The surface this nanobody covers on its target, a PqqD family protein from an unclassified Labrys, is largely helical. Nonpolar side chains sit there beside charged ones, with a stretch of strand and some loops completing the site.

The target sequence: MSDDTKLLFKQSIDVESNELPDGYVVHDRARDKVHFLNLTAAILFELCNGRNTVTAMEEFLQKHFDLPHAPTTEVESCLADLQSQGLIERIQAEAV

The starting nanobody: QVQLQESGGGLVQAGDSLRLSCAASGRNSNIITRGWFRQAPGKEREFVAASFVRSKYADSVKGRFTISRNNAKNTVYLQMNSLKPEDTAVYYCVASDEYDEEAFPDEDFFDYWGQGTQVTVSS

This is the structural model for those sequences.
């Protein structure tokens, strides 16, 4: 049985992250670019470990920040930005 | 059922460096916070370092020890530089499914513990 709707992400490429008081600075050595991630984006970046679904990431943020609703729009937008910047990649999660 | 496996302990001379590794495994191994505690002979267990997005260190190791991770290998490291005899201890890898930076020094925050690896620093 295959589950093609399951979206998983992992950190991609040889990036270096350095801790800042308010998030991360991420150096993409392959493209010689520097990215600044606020705390929420840095958390999502670290949650991109190939094991967390988007729903799980939303629930994590909702719990951690004590939000009244899951931050679906913010998470989806942030993951799209991280992906377009080349910092994470979508991976195929297939049931075997 | 997370399992943590430490490696890299041993006997070294004061001033040497040593790198500890801790690999996590298990069917539901979605670990968020990774860290290290240590216990010297005759002393209580004490916090060394922990990290998720931000890292915290015990004052006694700041500037000498660095926590890092390789997410692809599900492994956390403790780079220990300028080792002192006072660093002699059993080092325990720890992990939590939660993130709360203020709780990092609290051993009760961590639900998963490795068996420990001995580090001995001779003068």
């Amino acid at each position: 049985m295959s589950d093609d709707t399951k979206l998983l992400f992992k950190q991609s490429i040889d990036v270096e992250s350095n801790e800042l008081p308010d998030g991360y600075v991420v150096h993409d050595r392959a493209r010689d670019k520097v990215h600044f991630l606020n705390l929420t984006a840095a958390i999502l970046f670290e949650l991109c470990n190939g094991r967390n679904t988007v729903t799980a990431m939303e629930e994590f943020l909702q719990k951690h920040f004590d939000l009244p609703h899951a931050p679906t729009t913010e998470v989806e937008s942030c993951l799209a930005d991280l992906q377009s910047q080349g910092l994470i990649e979508r991976i195929q999660a297939e049931a075997v | 059922q997370v399992q943590l496996q430490e490696s890299g302990g041993g006997l070294v001379q004061a001033g040497d460096s040593l790198r500890l590794s801790c690999a996590a495994s298990g069917r539901n191994s979605n670990i968020i916070t990774r860290g290290w505690f240590r216990q010297a002979p005759g002393k209580e267990r004490e916090f060394v370092a922990a990290s998720f997005v931000r890292s915290k260190y015990a004052d006694s190791v700041k500037g000498r020890f660095t926590i890092s991770r390789n997410n692809a290998k599900n492994t956390v490291y403790l780079q220990m530089n300028s080792l002192k005899p006072e660093d002699t201890a059993v080092y325990y890898c720890v992990a939590s499914d939660e993130y709360d930076e203020e709780a990092f020094p609290d051993e009760d925050f961590f639900d998963y513990w490795g068996q420990g690896t001995q580090v001995t620093v001779s003068s």

All structures and binding outcomes here are computed, and none has been tested by experiment. Residues are numbered sequentially along each chain, with no antibody numbering scheme.

At the start, the nanobody's CDR2 lays F52 against target I43, E46, L47 and F60, and V53 against target Y24, A42, I43 and E46. Their neighbors R54 and S55 hydrogen-bond to the target's P21 backbone and E19, respectively. CDR1, CDR3 and the framework add further contacts. Each variant is built on the best design so far, the parent sequence, and compared with it.

What does I32E+Y99S do? It is predicted to impair binding. I32 in CDR1 rests on target F60, and Y99 in CDR3 on target F60 and H64. The glutamate finds no lasting partner, the serine only grazes F60, and binder N30 loses its hydrogen bond to target N49. Uncovering the nonpolar F60 ring is a plausible cost.

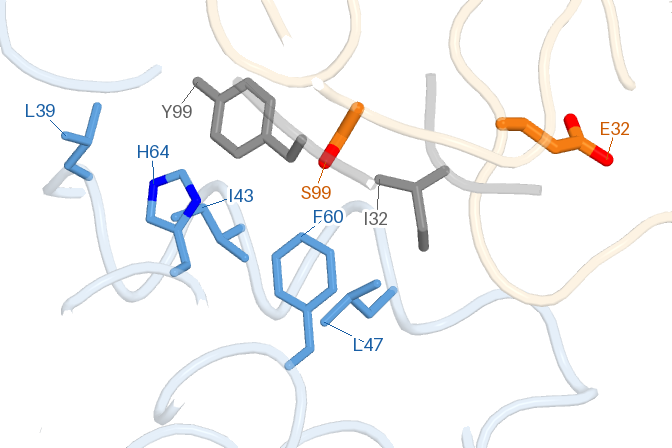
I32E+Y99S, with old side chains in gray, new ones in orange, and target residues including F60 and H64 in blue. These views use one predicted model apiece and draw its polar contacts as dashes; the text follows the consensus of the predictions, so the two can differ.

How does F52Y+Y99G fare? This variant is expected to be a far weaker binder. It adds a hydroxyl to the ring lying on the target's helices and strips away the CDR3 side chain that meets target F60 and H64. No reliable binding arrangement emerges, so the new contacts are unknown.

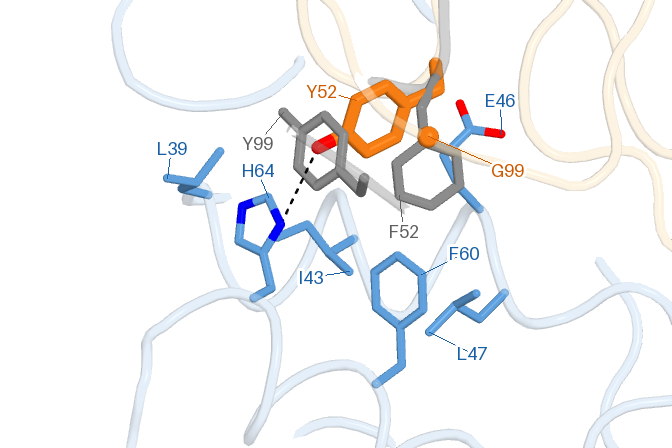
F52Y+Y99G beside target I43, E46, L47, F60 and H64.

What about S29T+F52V? Predicted binding falls sharply, and the nanobody cannot be placed with confidence. S29 in CDR1 only brushes target R51, so suspicion falls mainly on F52V: valine is probably too short to cover the patch that phenylalanine spans.

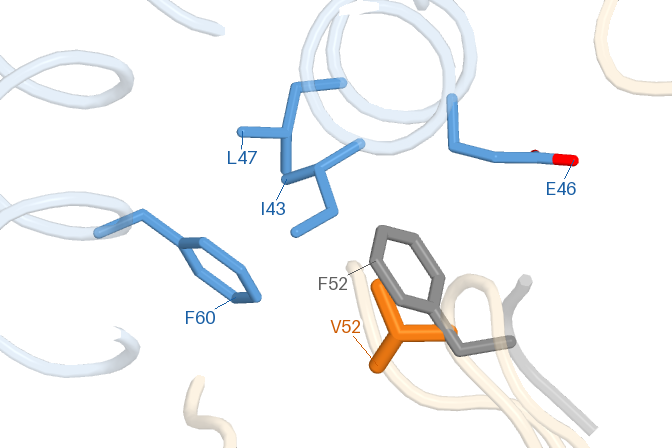
F52V with target I43, E46, L47 and F60.

What happens with I32L+V53P? The pair is predicted to impair binding, and the modelled complex is uncertain. Leucine reshapes the side chain that meets target F60, while proline constrains the CDR2 backbone beside target Y24 and removes an amide hydrogen. Either could disturb the fit.

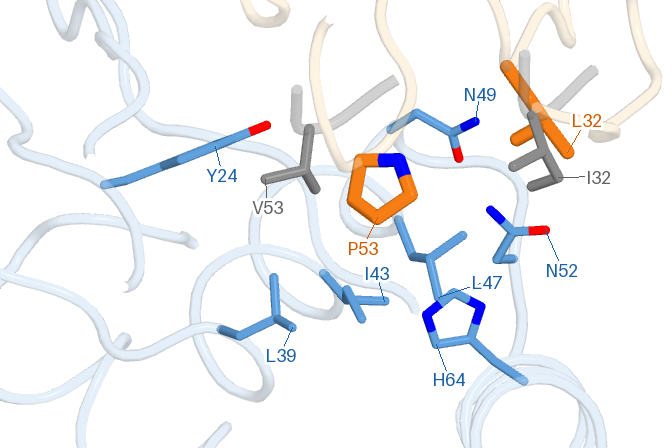
I32L+V53P near target Y24, L39, I43 and L47.

How does N30T+V53L compare? It is expected to bind more weakly. N30 in CDR1 hydrogen-bonds to target loop residues N49 and N52, whereas threonine hardly reaches N52. Leucine at 53 keeps target Y24 and I43 but trades A42 and E46 for L39, suggesting that it cannot settle where valine does. A new contact between framework A72 and target Q11 does not make up the difference.

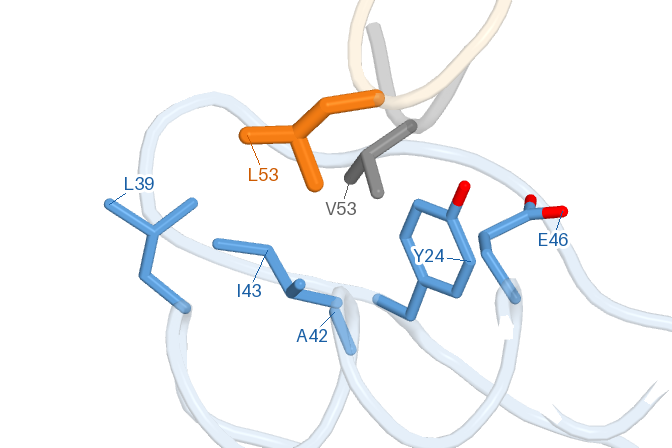
V53L among target Y24, L39, A42, I43 and E46.

What is the effect of F52K+E98Q? It is predicted to impair binding severely, leaving no trustworthy structure. E98 in CDR3 has no stable target contact in the parent sequence. The likelier problem is lysine at 52, whose charge should suit target I43, L47 and F60 poorly, even with acidic E46 nearby.

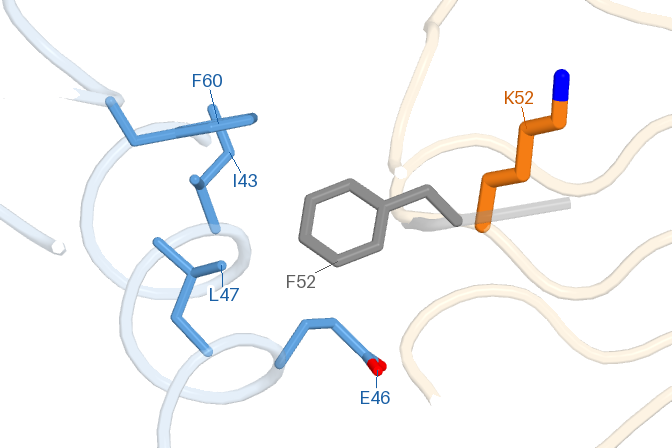
F52K with target I43, E46, L47 and F60.

And S29D+V53L? A much weaker binder is expected, with no dependable placement on the target. Aspartate might in principle attract target R51, which S29 skims, but there is no sign of a benefit. Both variants carrying V53L fall behind, though their other mutations keep us from blaming leucine alone.

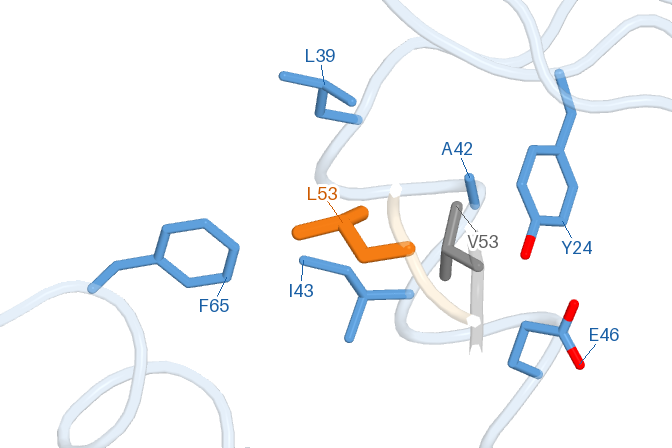
V53L near target Y24, L39, A42, I43, E46 and F65.

Where does I32S+F52Y lead? To a large predicted loss of binding and an unresolved interface. Both original residues lean on target F60, and both replacements are more polar. Serine offers less surface to pack, and the tyrosine hydroxyl may be crowded or buried without a partner.

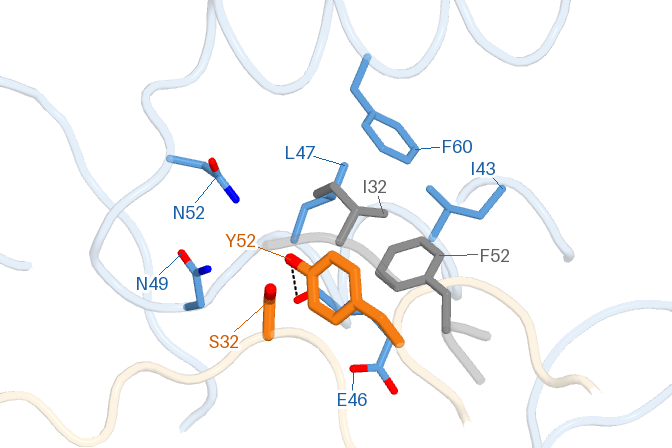
I32S+F52Y beside target I43, E46, L47, N49, N52 and F60.

What comes of F52E+R54V? This variant is expected to be a far weaker binder, and its contacts cannot be assigned. Glutamate would bring negative charge to a mostly nonpolar patch beside target E46. Valine's side chain, meanwhile, cannot reproduce arginine's hydrogen bond to the target's P21 backbone.

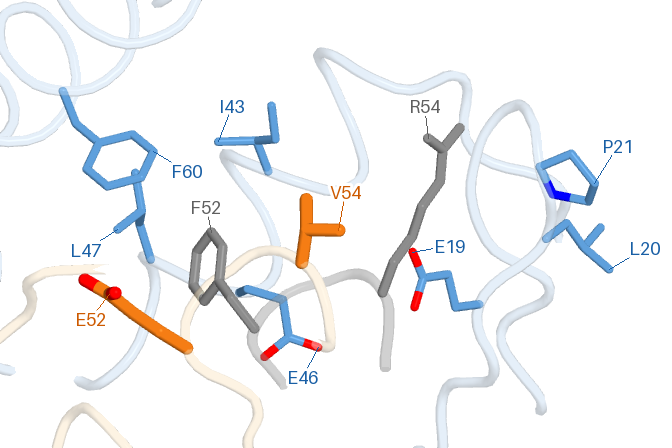
F52E+R54V with target P21, I43, E46, L47 and F60.

What does I32V+S55T do? It is predicted to improve binding and becomes the parent sequence. V32 still rests on target F60, and T55 keeps serine's hydrogen bonding to target E19, including through its backbone. Elsewhere, framework N71 settles against target N49 and framework N74 packs and hydrogen-bonds with target R51, while binder N30 loses its bonds to target N49 and N52. Threonine's preference for an extended backbone may help beside a target strand, but the unchanged local contacts do not explain the gain.

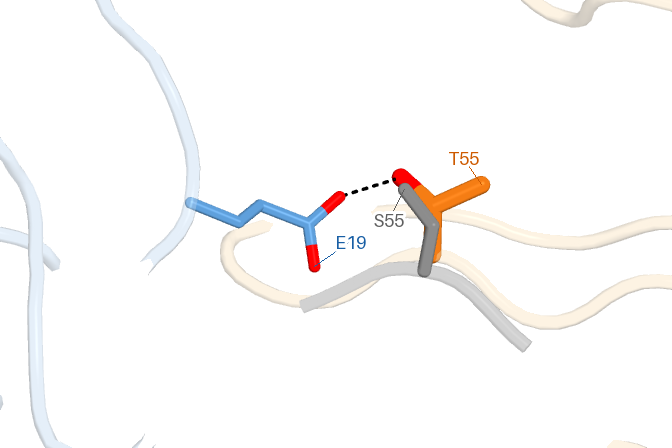
S55T beside target E19.

How does I31P+Y99F fare? It is expected to be a stronger binder, and both mutations join the parent sequence. Y99 touches only target H64 at this stage, whereas phenylalanine also reaches I43, a nonpolar neighbor suited to a ring without a hydroxyl. Position 31 has no steady contact before or after, though proline may stiffen CDR1. Binder N30 regains its bonds to target N49 and N52, and binder R54 gains one to the target's G23 backbone. Either mutation could be responsible.

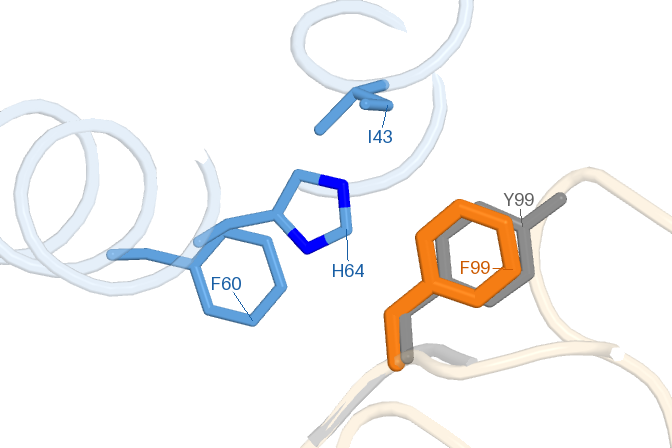
Y99F with target I43, F60 and H64.

What about F52Y+F99M? Predicted binding is greatly impaired, with no credible complex to inspect. Flexible methionine replaces the ring on target I43 and H64. Tyrosine at 52 has now fared badly with three different companions, which suggests that its hydroxyl is unwelcome on the helical patch.

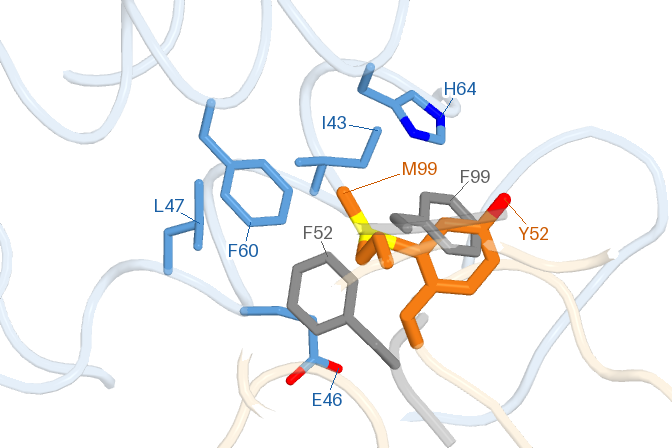
F52Y+F99M near target I43, E46, L47, F60 and H64.

What happens with F52L+V53I? A far weaker binder is expected, and its position on the target is unclear. Both side chains stay hydrophobic, so shape probably matters too. Leucine lacks the flat ring, and isoleucine adds bulk where V53 nestles against the helix and now makes a backbone hydrogen bond to target Y24.

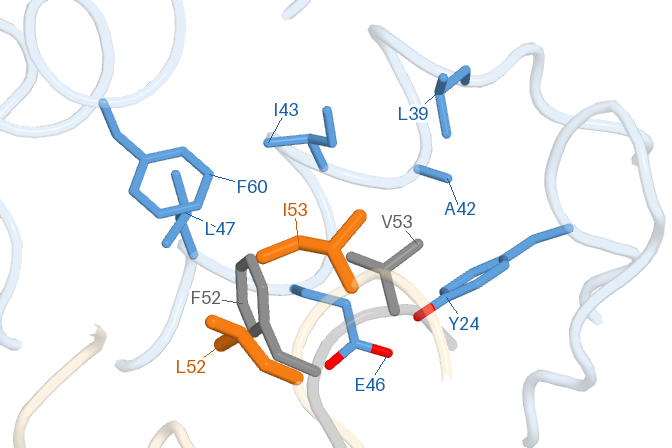
F52L+V53I among target Y24, A42, I43, E46, L47 and F60.

How does T55S+F99Y compare? Restoring these starting residues is predicted to impair binding. Serine keeps the bonds to target E19, while tyrosine gains a backbone hydrogen bond to target H64 but leaves I43. Binder V53 loses target E46, and binder R54 loses its bond to target G23. New contacts from binder R54 to target P21 and binder N71 to target E46 apparently do not compensate. The result favors T55 and F99 as a pair without separating them.

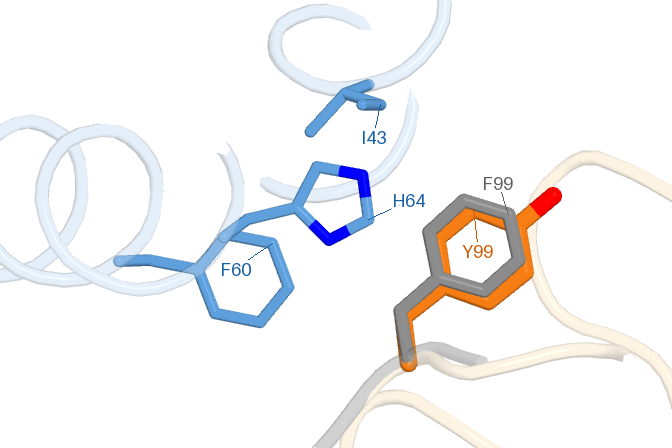
F99Y with target I43, F60 and H64.

And F52V+R54N? It is predicted to weaken binding greatly, and no convincing arrangement is found. Both side chains shrink. Valine would cover less of the helices, and asparagine may fall short of the target's L20 and G23 backbone, where arginine hydrogen-bonds in the parent sequence.

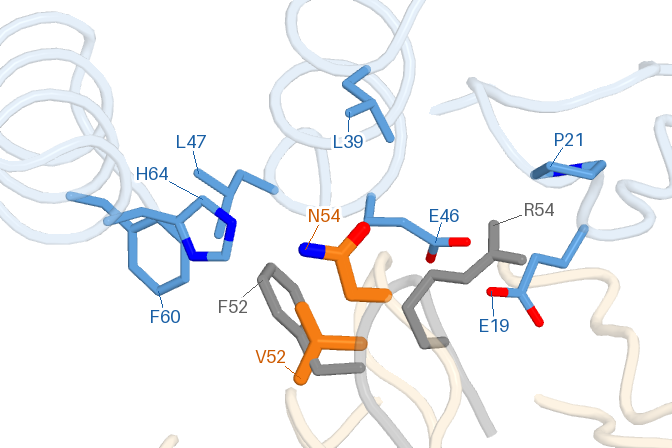
F52V+R54N near target E19, P21, E46, L47 and F60.

What is the effect of F52L+F99I? This variant is expected to be a much weaker binder, again without a reliable structure. Both parent rings touch target I43, and branched aliphatic side chains probably cannot reproduce their broad, flat packing.

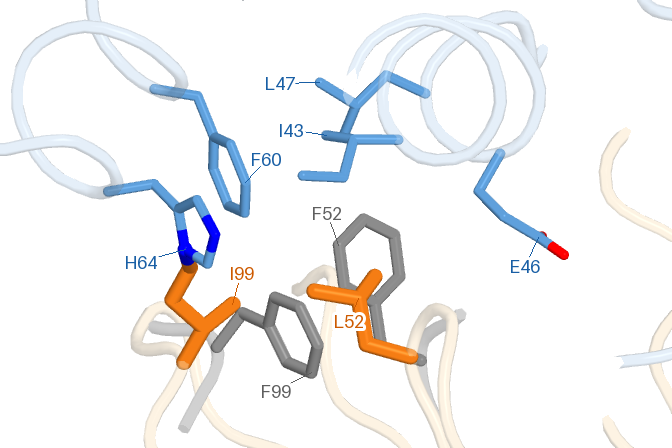
F52L+F99I beside target I43, E46, L47, F60 and H64.

What does R54K+T55I do? It is predicted to impair binding heavily. Lysine keeps the positive charge but loses the bonds to the target's L20 and G23 backbone, merely grazing E19. Isoleucine retains the backbone bond to target E19 but offers only packing in place of threonine's hydroxyl. Binder V53 also loses its backbone bond to target Y24, and binder N30 swaps target N49 for R51. This edge of the site seems to depend on precise hydrogen bonding.

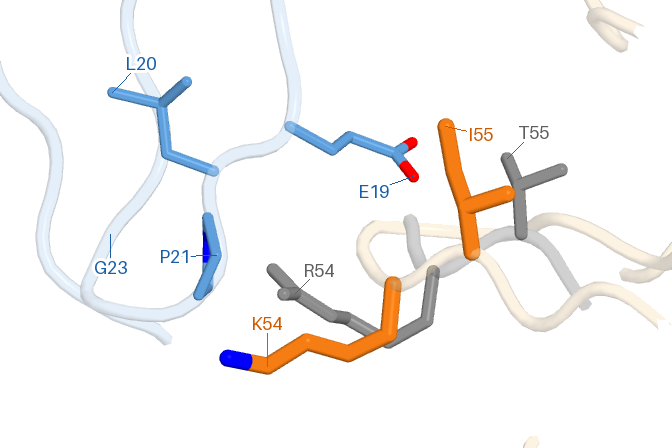
R54K+T55I with target E19, L20, P21 and G23.

The best design overall carries I31P+I32V+S55T+Y99F. Its modelled interface is confident, and it is expected to be a far stronger binder than the starting nanobody.

Its sequence: QVQLQESGGGLVQAGDSLRLSCAASGRNSNPVTRGWFRQAPGKEREFVAASFVRTKYADSVKGRFTISRNNAKNTVYLQMNSLKPEDTAVYYCVASDEFDEEAFPDEDFFDYWGQGTQVTVSS

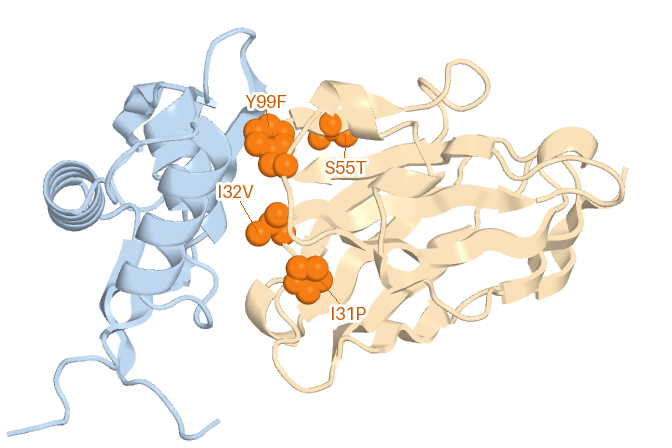
The final complex, with the target in pale blue, the binder in pale orange, and the side chains of I31P+I32V+S55T+Y99F as orange spheres.

So what does this target want from a binder? The predictions favor phenylalanine at binder position 52, spread over target I43, E46, L47 and F60. Every variant replacing it does far worse, although each also carries a second mutation. Around it, they favor compact valines at 32 and 53 and a phenylalanine at 99 that reaches target I43 and H64, with proline accepted at 31.

At the rim, they favor hydrogen bonds: binder R54 to the target's L20 and G23 backbone, a small hydroxyl side chain at 55 to target E19, and binder N30 to target N49 and N52. In the final model, framework N71 and N74 also hold the target loop around R51, and binder E98 forms a salt bridge with target K63. The predictions argue against charged or small polar residues on the nonpolar patch, aliphatic substitutes for the rings, extra bulk or proline at 53, and giving up the hydrogen-bonding groups at 54 and 55.